Side-chain swaps in a nanobody against a thioesterase domain-containing protein

The target is a thioesterase domain-containing protein from a Planctomycetota bacterium.

Target sequence: MHIDDFSERLVIRLPLTDAAGVIFYGRIFELEQELFERWLELGGMELHEMLSGALTPTPIVHCSADFRLAVRAGDRLMVRISRVEIGKSSYSLEWTFTLDAQVVMSATVKRVGIDVASRNSVTLPEKLRAWITHTQQCVTAK

Starting nanobody binder, numbered sequentially along the chain: QVQLQESGGGLVQPGGSLRLSCAASGTTLRKGLLGWYRQAPGKERELVASIDKGGVAAYAESVEGRFTISRDNVKNTLYLQMNSLKPEDTAMYYCRDYATLSWGQGTQVTVSS

All structures and binding effects described here are computed predictions, and none has been measured.

The first mutant carries S50L/K53W in the binder's CDR2 loop, and there is reason to expect that it binds much more weakly than the starting design. Originally, Ser50 hydrogen-bonds to the target's His134, while Lys53 bonds to the backbone of target Glu41 and rests against Leu42. The mutant cannot be placed reliably on the target, so its contacts are unknown. Bulky, largely nonpolar replacements plausibly forfeit these hydrogen bonds. The starting sequence remains the working design.

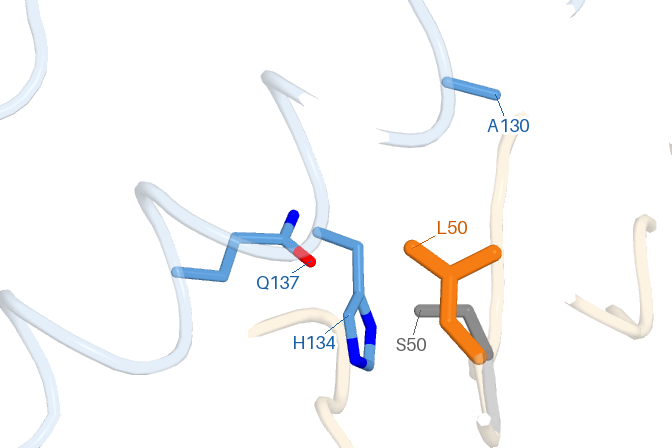
S50L overlaid on the earlier pose, with the old side chain gray, the new one orange, and target Ala130, His134 and Gln137 blue. Throughout, dashed lines are the polar contacts of just the one model drawn; the discussion ignores those that don't recur across predictions.

D52T/A57M, also in CDR2, is predicted to render the binder less sticky toward the target. Asp52 lies against the target's helical residues Trp131 and His134 and hydrogen-bonds to the latter, whereas Ala57 only grazes target His134 and Cys138. No dependable pose emerges. Threonine branches close to the backbone and may be unable to reproduce the bonding geometry of aspartate, although the methionine could share the blame.

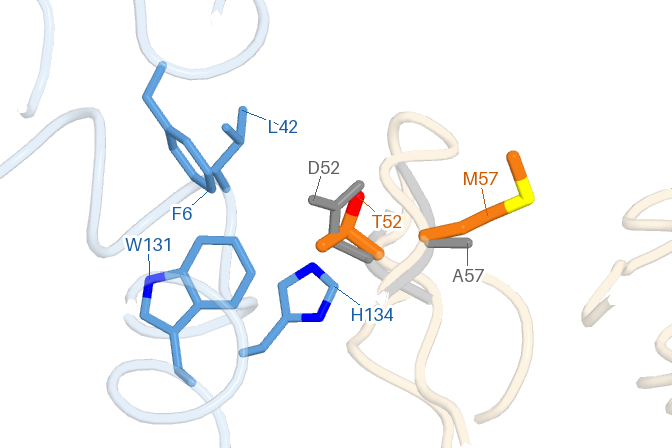
D52T/A57M on the earlier pose, with target Phe6, Leu42, Trp131 and His134.

Computed scoring of L29E, in CDR1, places it below the working design. Leu29 has no persistent contact with the target, and the mutant's placement is uncertain, so the contacts do not explain the loss.

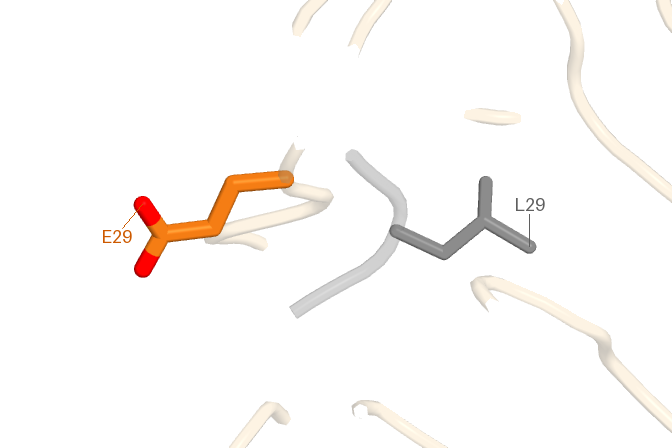
L29E on the earlier pose, with no target residue near enough to draw.

There is reason to expect that L33F/D52H/V56Y/Y98E makes binding weaker. Leu33, in CDR1, sits against the target's Ala130, Trp131 and His134. Asp52 and the backbone of Val56 hydrogen-bond to that same histidine, and Tyr98, in CDR3, leans on target Glu126 and Ala130. New rings at 33, 52 and 56 might crowd the histidine, but without a trustworthy structure this remains conjecture.

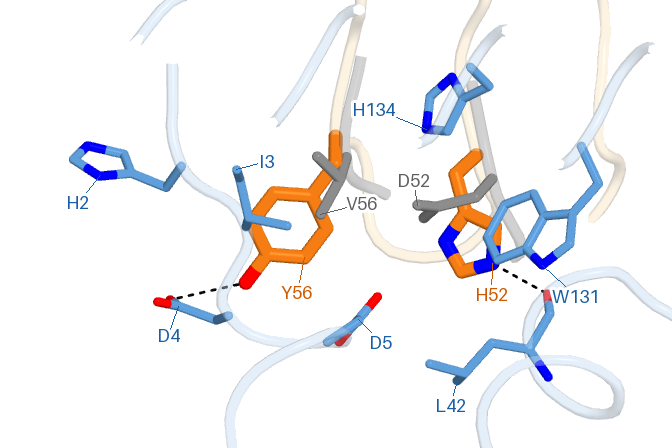
D52H/V56Y with target residues including Ile3, Asp5, Trp131 and His134.

S50N/A57Y/R96Q/L101K leaves the binder far less sticky in the prediction, with no settled binding mode. In the working design, Arg96 of CDR3 forms a salt bridge with the target's Glu126, while Leu101 merely brushes that glutamate and neighbouring Lys127. Neutral glutamine cannot preserve the charge pair, which is one likely cost. Altering the Ser50 hydrogen bond or enlarging the peripheral Ala57 could add to it.

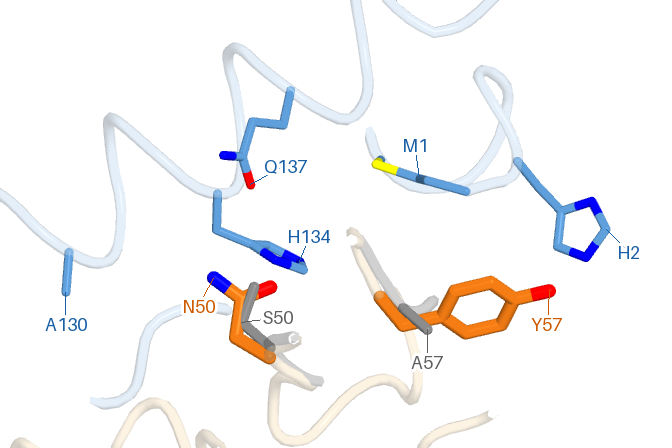
S50N/A57Y on the earlier pose, with target Met1, His2, Ala130, His134 and Gln137.

Modelling of L33T/D52N/V56H/R96V puts it far below the working design. The first three swaps alter binder residues gathered around the target's His134, and the fourth removes the charge that pairs with target Glu126. The new contacts cannot be established. Reduced hydrophobic packing at 33 and the missing salt bridge are reasonable suspects, but the result is no verdict on any single swap.

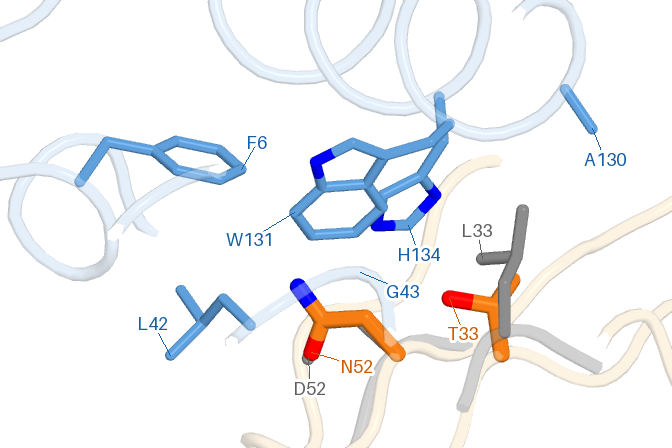
L33T/D52N on the earlier pose, with target residues including Ala130, Trp131 and His134.

K31Y/R96F/Y98F/L101W can be expected to weaken binding greatly. Lys31, in CDR1, only skims the target's Gly44, while the three CDR3 residues face target Glu126, Lys127 and Ala130. The mutant finds no reliable pose. An aromatic cluster probably suits this charged end of the helix poorly, since it offers the glutamate no countercharge.

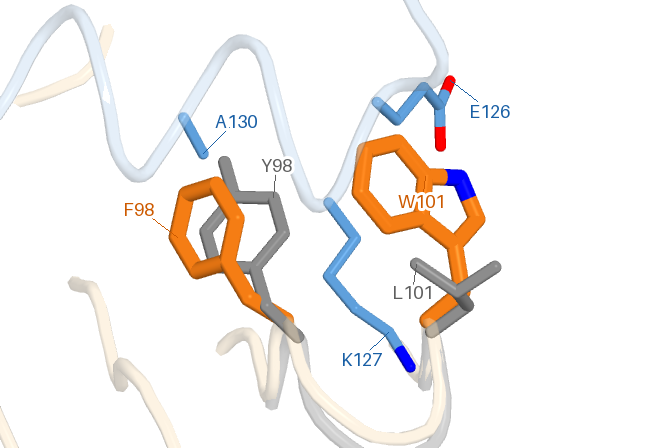
Y98F/L101W on the earlier pose, with target Glu126, Lys127 and Ala130.

L33Y/D52G is computed to make the binder much less sticky. Both original residues press against the target's Trp131 and His134, and the model cannot say where their replacements lie. Tyrosine may be too large for the space leucine fills, while glycine gives up the side chain at 52 and may loosen the loop.

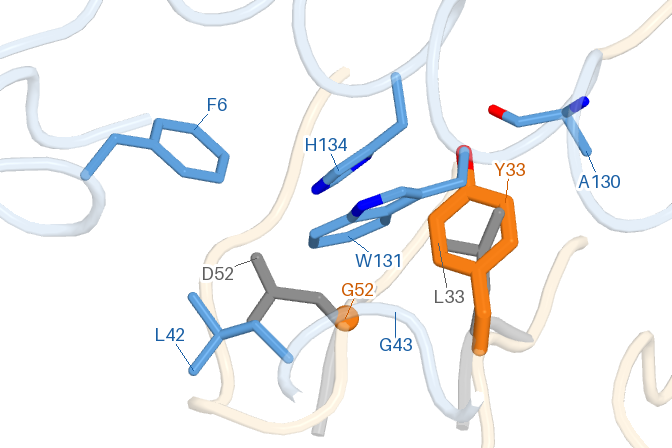
L33Y/D52G on the earlier pose, with target residues including Leu42, Trp131 and His134.

The prediction for I51V/D52H/K53Y/V56F ranks it far beneath the working design. Ile51 hardly reaches the target, but Asp52, Lys53 and Val56 tie CDR2 by hydrogen bonds to target His134 and the Glu41 backbone. No convincing complex results, perhaps because several rings cannot fit on this short stretch without displacing it.

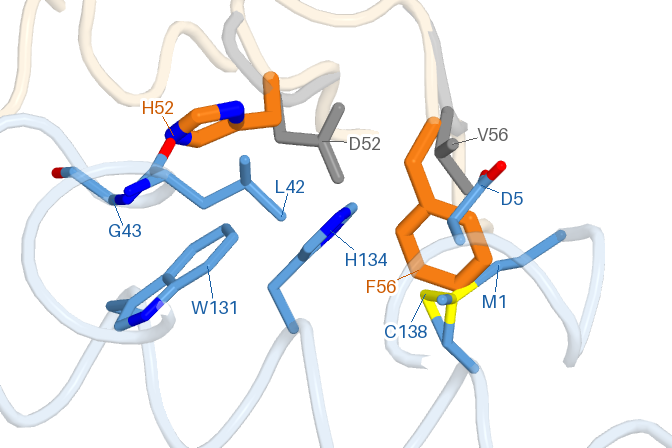
D52H/V56F on the earlier pose, with target residues including Asp5, Trp131, His134 and Cys138.

There is reason to expect that D52N alone makes binding stronger. Asn52 keeps the aspartate's packing against the target's Trp131 and His134 and its hydrogen bond to the histidine. It also meets target Ile3 and bonds to its backbone, while the binder's Ala58 gains contact with His134. The amide is nearly the same shape as the carboxylate but is neutral and can donate hydrogen bonds, which may suit a site near the target's acidic Asp4 and Asp5. Its earlier appearance in a losing mutant shows how companions can mask a useful swap. D52N enters the working design.

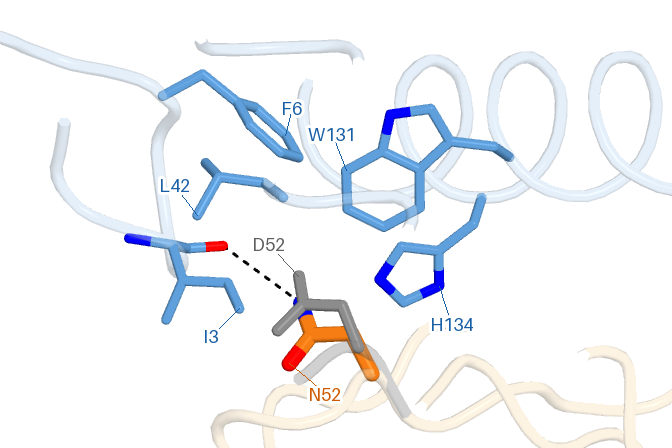
D52N with target Ile3, Phe6, Leu42, Trp131 and His134.

Y98R renders this new working design far less sticky, according to the model. Tyr98 now lies across the target's Glu126, Lys127 and Ala130, whereas the arginine mutant has no well-defined placement. A long, positively charged side chain may be unwelcome between target Lys127 and the binder's own Arg96.

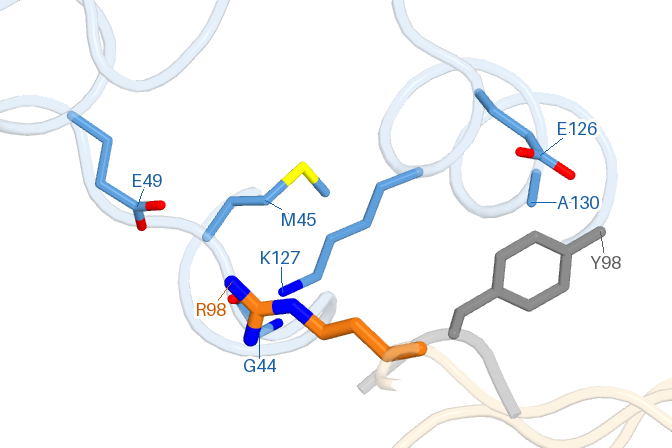
Y98R on the earlier pose, with target residues including Glu126, Lys127 and Ala130.

Computed scoring of N52T places it far below the working design. The asparagine's contacts with target Ile3, Trp131 and His134 give way to an uncertain pose. Here threonine is tested alone, and the result suggests that being small, neutral and polar is insufficient. The position seems to need the reach and planar end that asparagine and aspartate share.

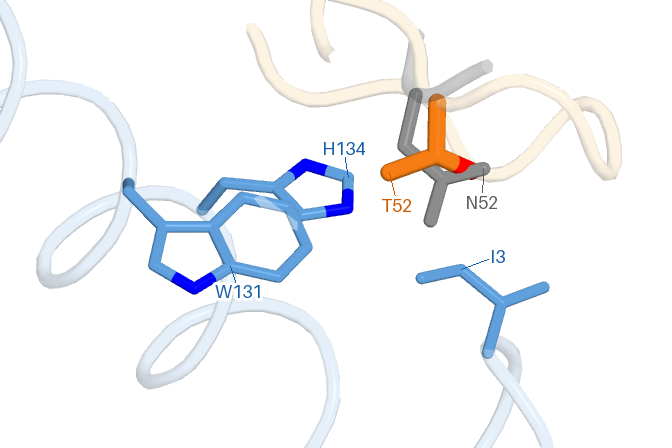
N52T with target Ile3, Trp131 and His134.

L33Y/A57R/Y59F/Y98F is expected to make binding much weaker. Ala57 and Tyr59 are marginal CDR2 residues, the latter just reaching the target's Gln137, while Leu33 and Tyr98 both rest on target Ala130. The mutant's contacts are unresolved. Tyrosine at 33 again accompanies a large loss, consistent with crowding against the helix, though it is never tested alone.

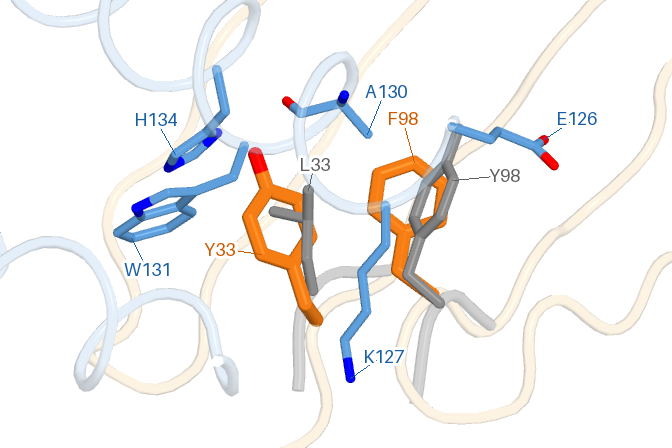
L33Y/Y98F on the earlier pose, with target Glu126, Lys127, Ala130, Trp131 and His134.

Y98E/A99D, in CDR3, is predicted to render the binder stickier. Glu98 retains the tyrosine's contact with target Ala130 but gives up those with Glu126 and Lys127. Where Ala99 had no lasting contact, Asp99 forms a salt bridge with target Lys127, and the binder's Leu101 settles against Glu126. Negative charge near the lysine is a plausible benefit that agrees with the Y98R result, although the two contributions cannot be separated. Both swaps join D52N in the working design.

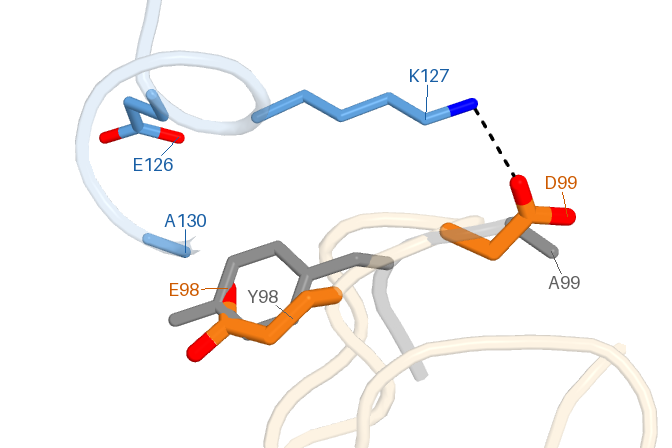
Y98E/A99D with target Glu126, Lys127 and Ala130.

Modelling of L33S/S50G/Y59R/L101M sets it far below the working design and yields no credible pose. Leu33 and Ser50 both engage the target's His134, so shrinking them probably strips away hydrophobic packing and a hydrogen bond together. The swaps at Tyr59, on the fringe, and Leu101, against target Glu126 and Lys127, may also matter.

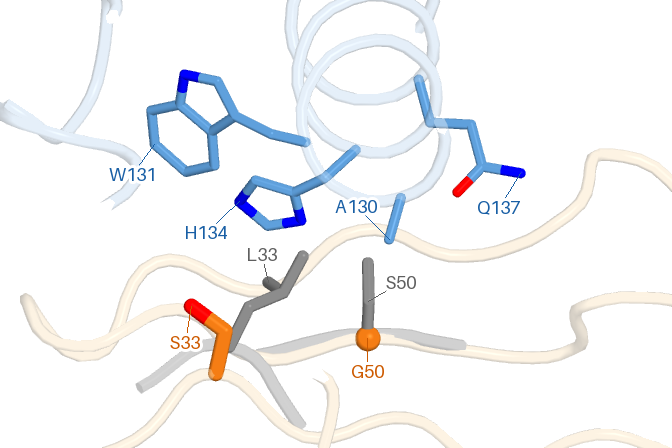
L33S/S50G on the earlier pose, with target Ala130, Trp131, His134 and Gln137.

There is reason to expect that V56S, in CDR2, makes binding weaker. In the current working design, Val56 nestles against the target's Ile3 and Asp4. Serine touches both and adds a hydrogen bond to Asp4. That bond may fail to repay the loss of nonpolar surface and the cost of removing water from the polar groups, so valine stays in the working design.

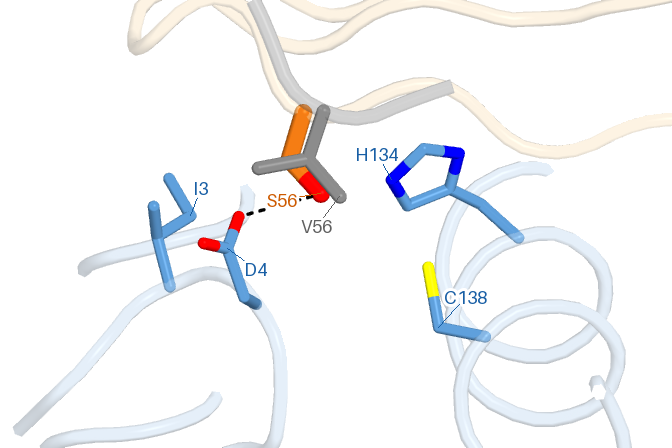
V56S with target Ile3, Asp4, His134 and Cys138.

R30F/V56S/D99N/L101I is computed to make the binder stickier. Ser56 exchanges the valine's contacts with target Ile3 and Asp4 for packing and hydrogen bonding to Asp5, and its backbone bonds to both Asp5 and His134. Asn99 trades the salt bridge with target Lys127 for hydrogen bonds to the backbone of the target's loop residues Gly43 and Gly44, and rests against Gly44. Ile101 keeps the leucine's contacts with target Glu126 and Lys127, while position 30, in CDR1, makes no consistent contact before or after. Elsewhere, the binder's Asn52 and Lys53 leave target Ile3, the former gaining packing on Trp131 and the latter recovering its bond to the Glu41 backbone. Since V56S alone is unfavorable, the gain presumably depends on its companions or on the combination. All four swaps are kept.

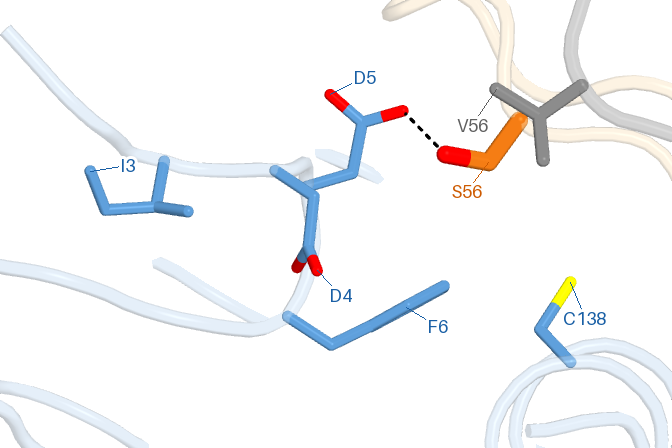
V56S within R30F/V56S/D99N/L101I, with target Ile3, Asp4, Asp5, Phe6 and Cys138.

The best design overall thus carries R30F/D52N/V56S/Y98E/A99N/L101I. It is predicted to bind far better than the starting nanobody, and its interface is modelled with confidence.

Final sequence: QVQLQESGGGLVQPGGSLRLSCAASGTTLFKGLLGWYRQAPGKERELVASINKGGSAAYAESVEGRFTISRDNVKNTLYLQMNSLKPEDTAMYYCRDENTISWGQGTQVTVSS

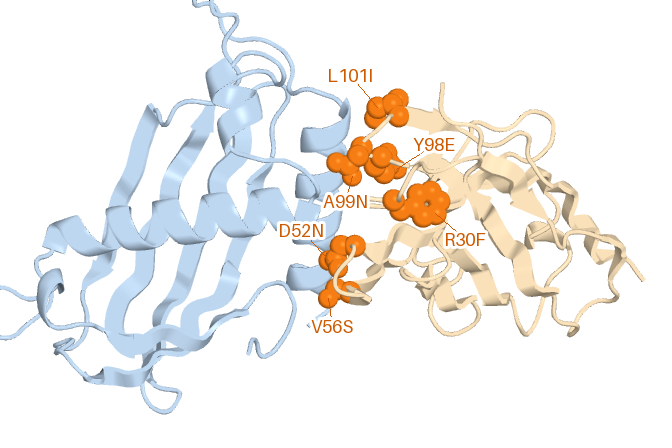
The whole final complex, with the target pale blue, the binder pale orange, and side chains that differ from the start as orange spheres.

The predictions favor a binder that fits closely around the target's Ala130, Trp131 and His134. That fit uses a medium-sized aliphatic leucine at binder position 33, a small hydrogen-bonding serine at 50 and a neutral amide at 52, where asparagine has the direct support of single swaps. Around this core, Lys53 holds the target's Glu41 backbone and Leu42, and Ala58 meets target Gln137. Serine at 56 can bond to target Asp5, but is favored only in combination with other swaps.

In CDR3, the favored designs keep Arg96 paired with the target's Glu126 and place leucine or isoleucine at 101 against Glu126 and Lys127. They accept tyrosine or glutamate at 98, over target Ala130, and use aspartate or asparagine at 99 to reach target Lys127 or the glycine loop, respectively. The predictions argue most directly against threonine at 52, arginine at 98 and, for reasons the contacts leave open, glutamate at 29. On the less certain evidence of combined swaps, they also discourage removing Arg96, enlarging or shrinking Leu33 or Ser50, and loading CDR2 with aromatic rings.